# Mutating a nanobody against a Desulfovibrio thioesterase domain-containing protein

The target was a thioesterase domain-containing protein from Desulfovibrio.

Target sequence: MNDYLTAVMRDTQDVNPVLNHLGIRVEQAENGTARLRLDASEHVAQGAGMTAGGIIATLLDEAMAHAVLSALNGHTRTATIDMHVQYLSGVRPGTVLHAEAQVVKNGSSIAFVRAQATTPQGKVAATATASFFLS

Starting nanobody, numbered sequentially: QVQLVESGGGLVQAGGSLRLSCAASGYRLDKYSFGWFRQAPGKEREGVAAMSHSRDFTLYADSVKGRFTISRDKGKNTVYLQMDSLKPEDTATYYCAAWGVGDAPGGKVQWGQGTQVTVSS

Structure prediction before any mutation:
């Protein structure tokens, strides 16, 4: 297990401040997969009262990054090169979103990853694909 | 489909510079992310630099940071790798690569044929 991944999954973590700021927790990251949780409070709502699309995109990006970190083979660092997000359903404050990410192809220096964010009722709020640089 | 042709490789002494070019014939440069990769004999291909398709966001391997610069020229439909302060360990075949994020999960990487860079001590 990566030392970062061990630290970020503790009940209280201080290794990823954006997750704390947004109310995101890493629940699982191993074998090229990750599951993250966002408590979609009023603090992440946009002006029309729905969870901000940019916050959902941050949740998806972090989920995909953690999936990559859980499958680093000989590499030590990763960074998002690009990401494409499709928003499928609005998210009301007061619910939970889970993002699940999976490395689809772990190339020699680029990982391709997919993720989706779902509500407790099983509705898909958004999907994403991305490429990550491995170094 | 994209066609990628690398040029600009060669033999150079340590401390020297080379500029690699990747001609991206037959497609729009702003629709793809680009990277430079290299492969030394007996080693796996490794990423050297990457550039996001939607902006001038660039990423570099730690071993080349501060020495190598990826760039592009839309008017010439070309991606470049400026290599300064070259070291013998930079000796490798260098490949240009392109991929689109929206092409499906797992993405298809388009590769050039490669250009040899040899850095003598």
């Amino acid at each position: 297990m990566n030392d970062y991944l061990t630290a970020v999954m503790r009940d209280t973590q201080d290794v990823n401040p954006v997750l704390n700021h947004l109310g995101i927790r890493v629940e699982q990251a191993e074998n090229g997969t990750a599951r993250l949780r966002l408590d979609a409070s009023e603090h992440v709502a946009q002006g029309a009262g729905m969870t901000a699309g940019g916050i959902i995109a941050t949740l998806l990006d972090e989920a995909m990054a953690h999936a990559v970190l859980s499958a680093l083979n000989g590499h030590t660092r990763t960074a998002t090169i690009d990401m494409h997000v499709q928003y499928l359903s609005g998210v009301r404050p007061g619910t939970v979103l889970h993002a699940e990410a999976q490395v689809v192809k772990n190339g020699s220096s680029i990982a391709f990853v997919r993720a989706q964010a779902t509500t407790p009722q099983g509705k898909v709020a958004a999907t994403a694909t991305a490429s990550f640089f491995l170094s | 489909q994209v066609q990628l042709v690398e040029s600009g490789g060669g033999l150079v002494q340590a401390g020297g510079s080379l500029r690699l070019s990747c001609a991206a014939s037959g497609y729009r440069l702003d629709k793809y992310s680009f990277g430079w990769f290299r492969q030394a004999p007996g080693k796996e291909r490794e990423g050297v630099a990457a550039m996001s398709h939607s902006r001038d966001f660039t990423l570099y391997a730690d071993s080349v940071k501060g020495r190598f610069t990826i760039s592009r020229d839309k008017g010439k439909n070309t991606v470049y790798l400026q290599m300064d302060s070259l070291k013998p360990e930079d000796t490798a075949t260098y490949y240009c690569a392109a991929w689109g994020v929206g092409d499906a999960p797992g993405g298809k990487v388009q590769w050039g044929q490669g250009t040899q860079v040899t850095v003598s001590s």

All structures and binding outcomes here were predicted by computer rather than measured.

## Round 1: A50L, W99L and V101N

In the nanobody's CDR2, A50 lay against target I81 and F133. In CDR3, W99 touched target I81, I110 and F112 and hydrogen-bonded to D82 and S131, while V101 rested on target D82.

Predicted affinity decreased sharply, and the starting sequence remained the working design. The variant could not be placed reliably on the target. Crowding at position 50 or loss of the broad tryptophan ring could have been responsible, but the mutations were not separated.

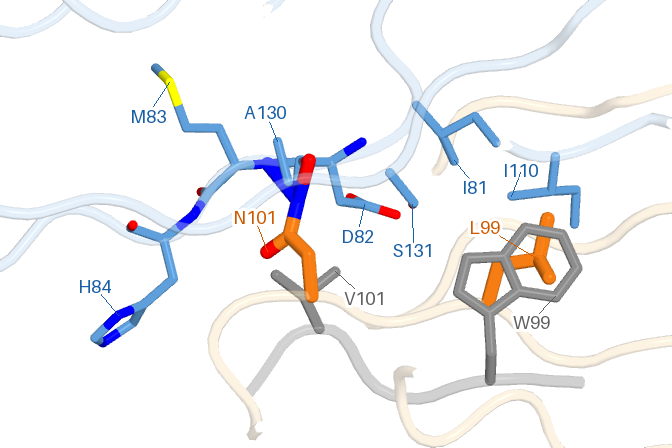
W99L and V101N near target I81, D82, I110 and S131, with old side chains in gray, new ones in orange and target residues in blue. In every panel, a dashed line is a polar contact in that particular model; only those that persist from model to model count as bonds in the text.

## Round 2: A50E, F57Y and V109M

Binder A50 contacted target I81 and F133, F57 grazed target T80, and V109 leaned on target F112.

The calculation strongly disfavored this set, and it was dropped. No dependable binding geometry emerged. Putting a charged glutamate against hydrophobic side chains was a plausible cost, although either of the other mutations may have contributed.

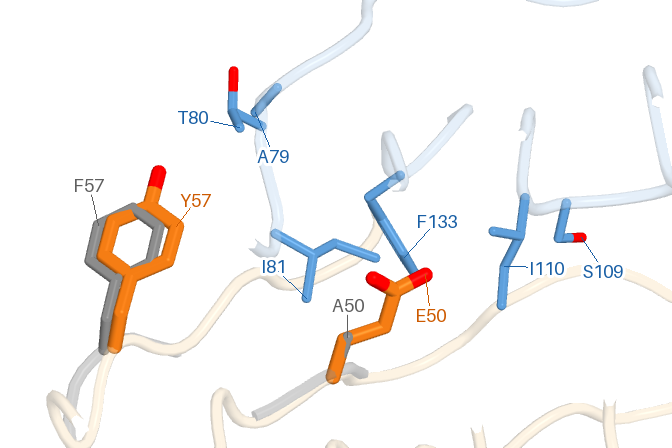
A50E and F57Y, laid onto the earlier design's pose, near target T80, I81 and F133.

## Round 3: V101L

Binder V101, which sat against target D82, was lengthened to leucine.

The variant was expected to be a weaker binder, so valine stayed. Its position on the target was uncertain, leaving no contacts to explain why such a conservative change hurt in this background.

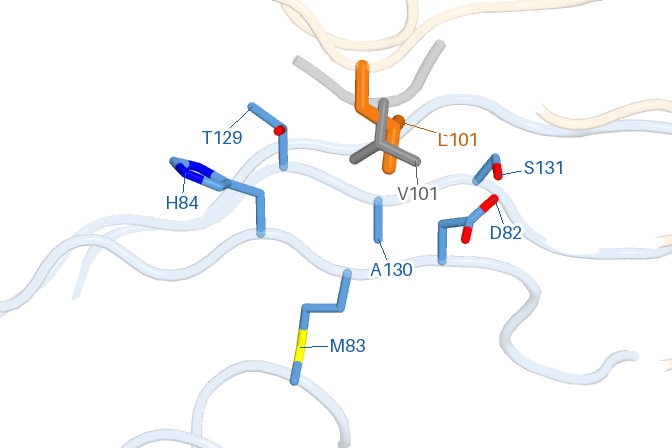
V101L beside target D82, M83, A130 and S131.

## Round 4: S52T, V101L and G102S

Leucine again replaced V101 next to target D82. Binder S52 had only brushed target I81 and D82, and G102 had no consistent partner.

The predicted effect was negative, and the working design was unchanged. Again the complex was too uncertain to interpret. The accompanying mutations evidently did not rescue V101L.

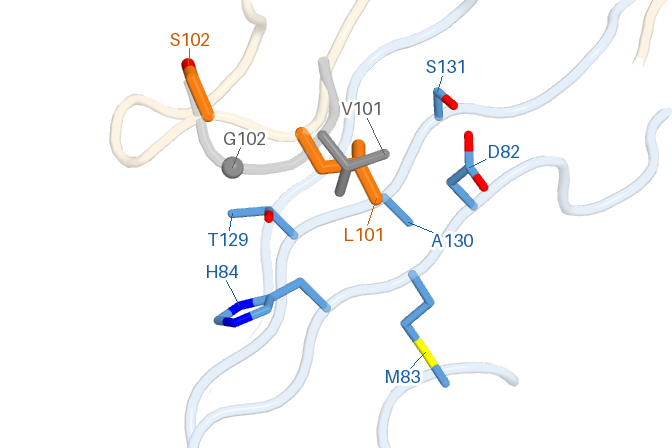
V101L and G102S near target D82, H84, T129 and A130.

## Round 5: V109F

In CDR3, V109 contacted the ring of target F112 and was replaced by phenylalanine.

Predicted affinity increased, and V109F entered the working design. F109 still lay against F112, where a larger aromatic surface probably fitted better than a short, branched one. Elsewhere, binder H53 gained a hydrogen bond to target D82, the backbone of binder G102 gained one to target T129, and framework F37 shifted from target S109 to S108. Some of the benefit may therefore have come from a resettling of the whole interface.

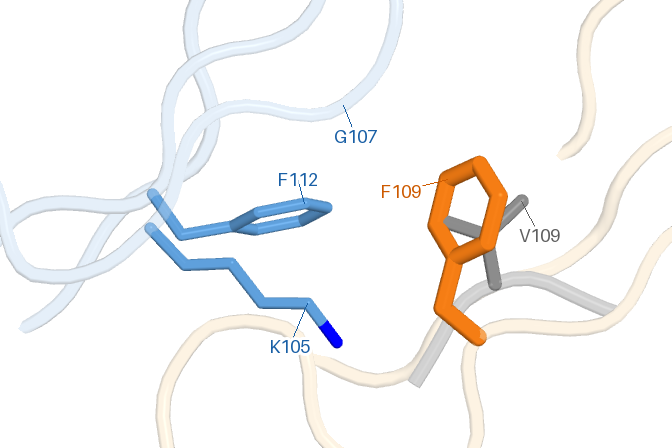
V109F beside target K105, G107 and F112.

## Round 6: F109Y

This mutation added a hydroxyl to the binder ring that rested on target F112.

The calculation disfavored it, so F109 was retained. Y109 contacted target I110 instead and hydrogen-bonded to its backbone, while binder F37 lost touch with target S108 and P105 with target T129. Satisfying the hydroxyl may have pulled the ring away from a better position. A new hydrogen bond need not repay the packing it disturbs.

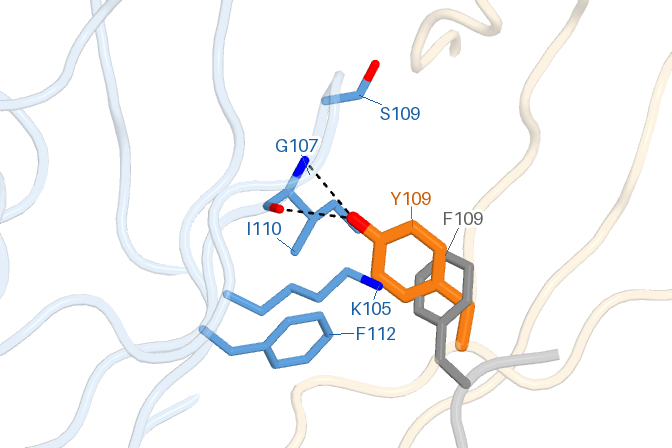
F109Y near target S109, I110 and F112.

## Round 7: A50L, H53Y and W99F

Binder A50 faced target I81 and F133, and H53 hydrogen-bonded to target D82. W99 nestled among target I81, I110, F112 and S131, with a hydrogen bond to the serine.

A much weaker binder was predicted, and none of the mutations was kept. There was no trustworthy model of the complex. Phenylalanine lacks both the size and the ring NH of tryptophan, but A50L, shared with round 1, was also a suspect, and H53Y could not be excluded.

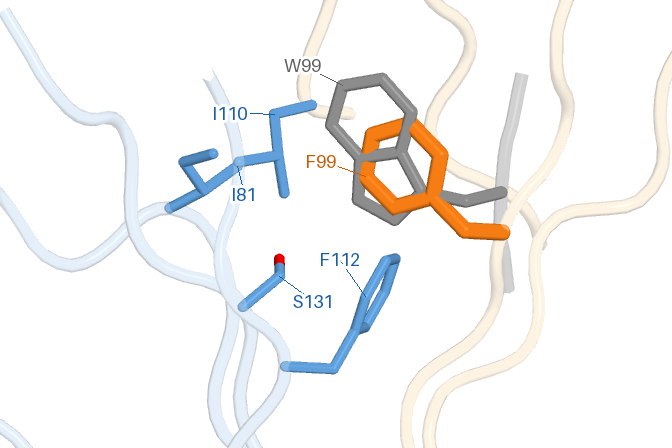
W99F among target I81, I110, F112 and S131.

## Round 8: F57R, V101L and A104E

Binder F57 made only glancing contact with target T80 and I81. V101 touched target D82 and A130, and A104 had no lasting contact.

The calculation favored the combination, and all three mutations joined the working design. R57 hydrogen-bonded to the backbone of target T80 and lay against I81. L101 spread across target D82, M83, A130 and S131, with a backbone hydrogen bond to T129, while E104 found no steady partner. The gain came although binder F37 lost its contact with target S108, H53 its bond to D82, and L59 its contact with A79.

V101L had been disfavored in round 3, so context seemed to matter. F109 or R57 may have positioned the nanobody so that leucine could fit, or the other mutations may have outweighed its cost.

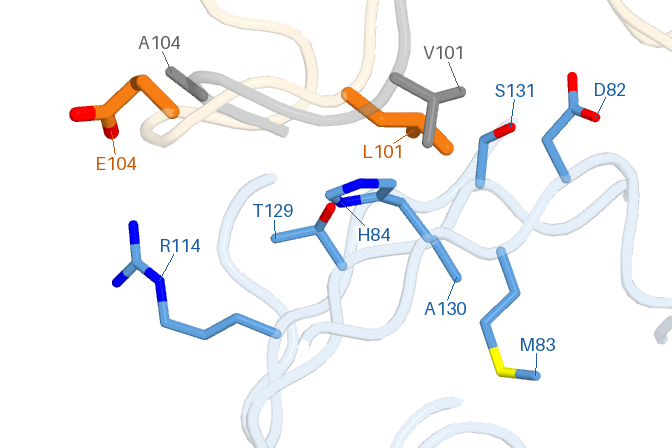
V101L and A104E near target D82, M83, R114, T129 and S131.

## Round 9: D103A, P105S and G106E

Within CDR3, D103 skimmed target R114, P105 rested on target F112 and T129, and G106 lightly touched target K105 and F112.

The predicted effect was positive, and the set was carried forward. E106 formed a salt bridge with target R114 and lay along V104 and F112. A103 remained marginal, and S105 had no regular contact. Binder H53 regained its bond to target D82, L59 returned to A79, and F109 reached I110, while W99 lost its packing against S131.

Glutamate plausibly suited this spot because its methylene groups could cover hydrophobic surface while its tip met the arginine. Its contribution was not isolated, however.

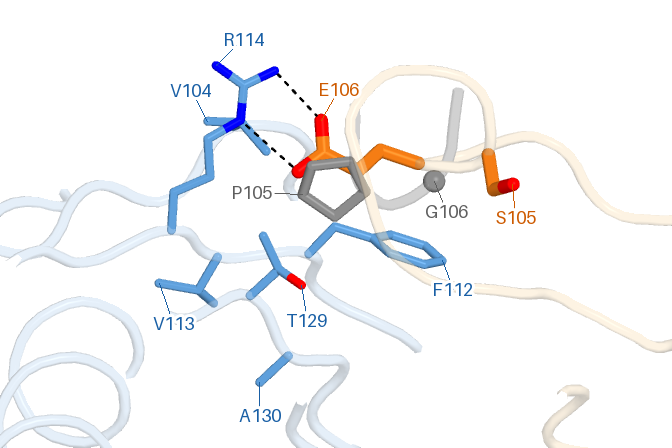
G106E and P105S near target V104, F112, R114 and T129.

## Round 10: K31R, S33A and H53K

In CDR1, K31 had no stable contact, and S33 hydrogen-bonded to target D82. Binder H53 pressed against the same aspartate and made both side-chain and backbone hydrogen bonds with it.

Predicted affinity was essentially unchanged, and the working design stayed as it was. R31 remained unengaged, A33 only grazed target I81 and D82, and K53 kept the packing and backbone bond. Binder A50, L59 and L101 lost contact with target I81, A79 and T129, respectively. The side-chain bonds to D82 may have been worth little, as often happens when water competes for polar groups.

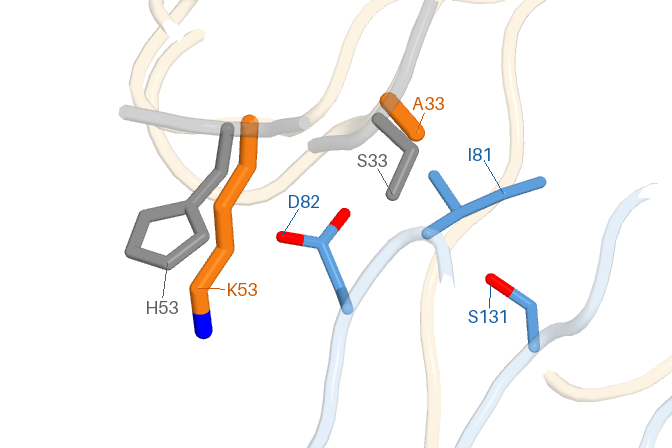
H53K and S33A beside target I81, D82 and S131.

## Round 11: L59T, E106D and G107R

Binder L59 covered target A79, I81 and F133. E106 reached across target V104 and F112 to R114, and binder G107 brushed target K105 and F112.

The predicted effect was strongly negative, and the set was discarded. T59 held only F133, D106 had no steady contact, and R107 settled against F112. Binder R57 lost its hold on target T80 and L101 its contact with T129, although F37 picked up target S109. Shortening positions 59 and 106 probably removed useful packing and the salt bridge. Aspartate preserved the charge but apparently lacked the reach.

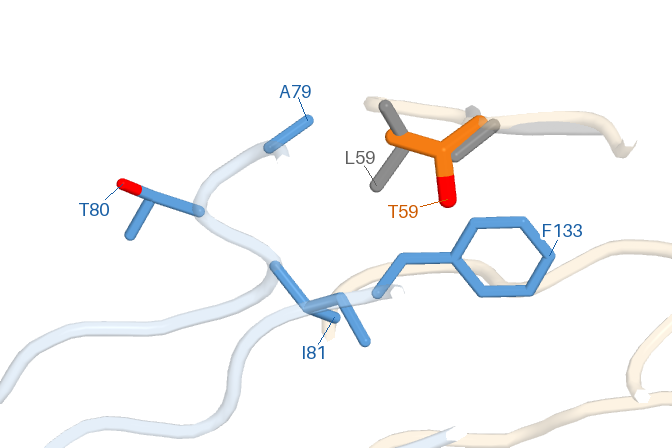
L59T next to target A79, T80, I81 and F133.

## Round 12: G100T

G100, in the binder's CDR3, made only faint contact with target F112.

Predicted affinity fell steeply, so glycine was kept. T100 hardly touched F112 either, but binder H53 lost a hydrogen bond to target D82, and E106 came away from F112. The damage was probably indirect: glycine allows backbone shapes and tight spacing that a branched threonine resists, and the loop may have depended on these.

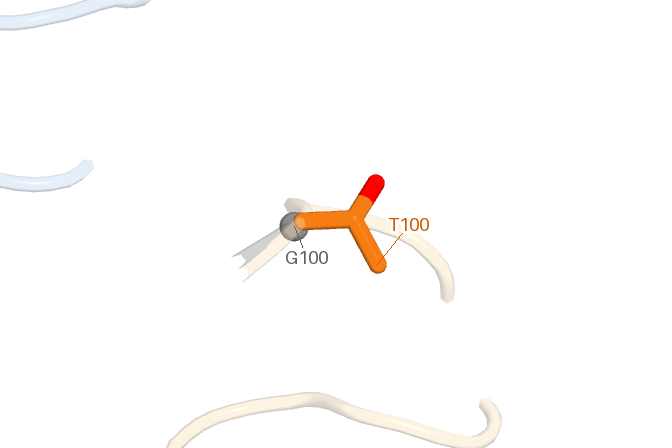
G100T, with no target residue close enough to be drawn.

## Round 13: H53K

Binder H53, which touched and hydrogen-bonded to target D82, was now changed to lysine alone.

The calculation showed no real preference, and histidine remained. K53 retained only the backbone hydrogen bond. Together with round 10, this suggested that the histidine side chain was replaceable, and that a positive charge near D82 brought no automatic reward.

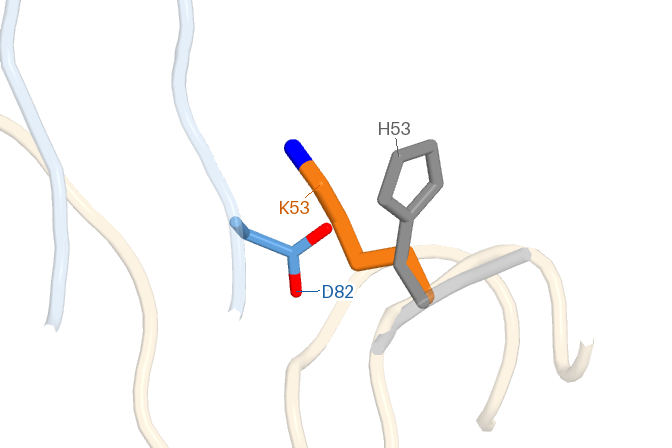
H53K beside target D82.

## Round 14: H53N, W99Y and G107Y

Binder H53 engaged target D82, W99 sat among target I81, I110 and F112 while bonding to S131, and binder G107 skimmed target K105 and F112.

This variant was expected to be a far weaker binder and was set aside. It had no reliable bound arrangement. As in rounds 1 and 7, a large decrease accompanied the loss of W99, which pointed to a need for tryptophan, though other mutations were present each time.

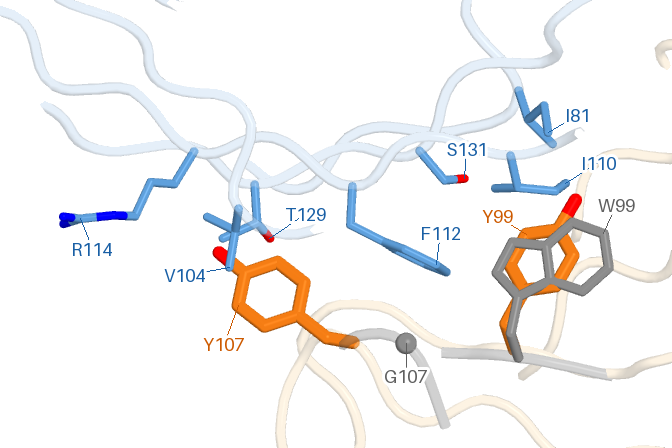
W99Y and G107Y near target I81, V104, I110, F112 and S131.

## Round 15: L101Q

Binder L101 stretched over target D82, M83, T129, A130 and S131. Glutamine offered similar bulk with a polar end.

Predicted affinity decreased, and leucine stayed. Q101 touched only D82, suggesting that a branched, nonpolar tip covered these target strands better than an amide in this background.

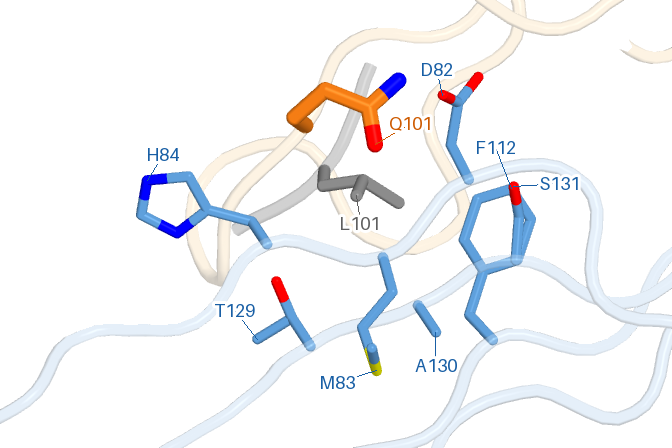
L101Q near target D82, M83, T129, A130 and S131.

## Round 16: G102S

Binder G102 lay just within reach of target T129.

The predicted effect was roughly neutral, and the mutation was not adopted. S102 made no persistent contact, so this position seemed to have room for a small side chain without gaining from it.

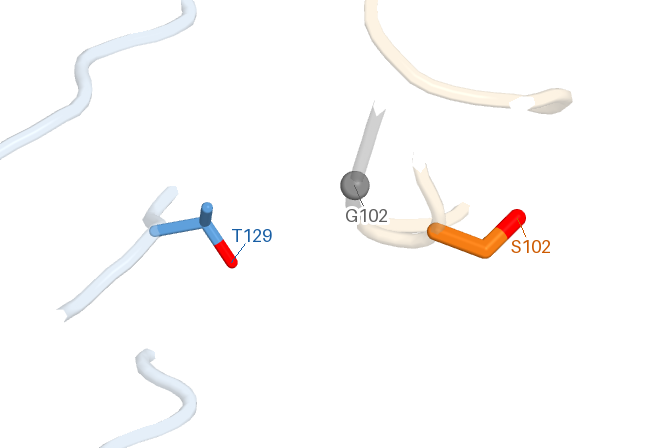
G102S near target T129.

## The final design and what the predictions favored

The best design carried F57R, V101L, D103A, A104E, P105S, G106E and V109F. It was expected to be a much stronger binder than the start, with moderate confidence in its modelled interface.

Final sequence: QVQLVESGGGLVQAGGSLRLSCAASGYRLDKYSFGWFRQAPGKEREGVAAMSHSRDRTLYADSVKGRFTISRDKGKNTVYLQMDSLKPEDTATYYCAAWGLGAESEGKFQWGQGTQVTVSS

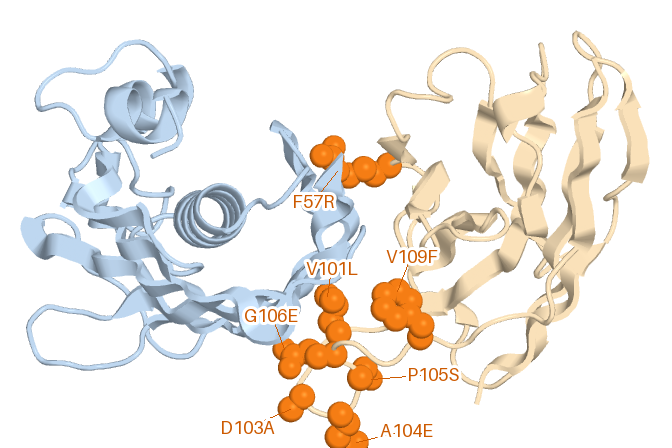
The final complex, with the target in pale blue, the binder in pale orange and side chains that differ from the start as orange spheres.

The predictions favored hydrophobic coverage of the target's strands. Small A50 and longer L59 covered target I81 and F133, aromatic W99 and F109 met target I110 and F112, and L101 lay across target D82, M83 and T129 to S131. That leucine was favored only after other positions had changed.

Around this core, the favored design used polar side chains that could reach their partners. Binder E106 paired with target R114, R57 bonded to the target T80 backbone, and the unmutated framework D62 paired with target R77. Side-chain bonds from binder S33 and H53 to target D82 appeared more dispensable.

Single mutations argued against threonine in place of binder G100, tyrosine at 109 and glutamine at 101. Less directly, combined mutations argued against replacing W99, putting bulk or charge at 50, and shortening L59 or E106.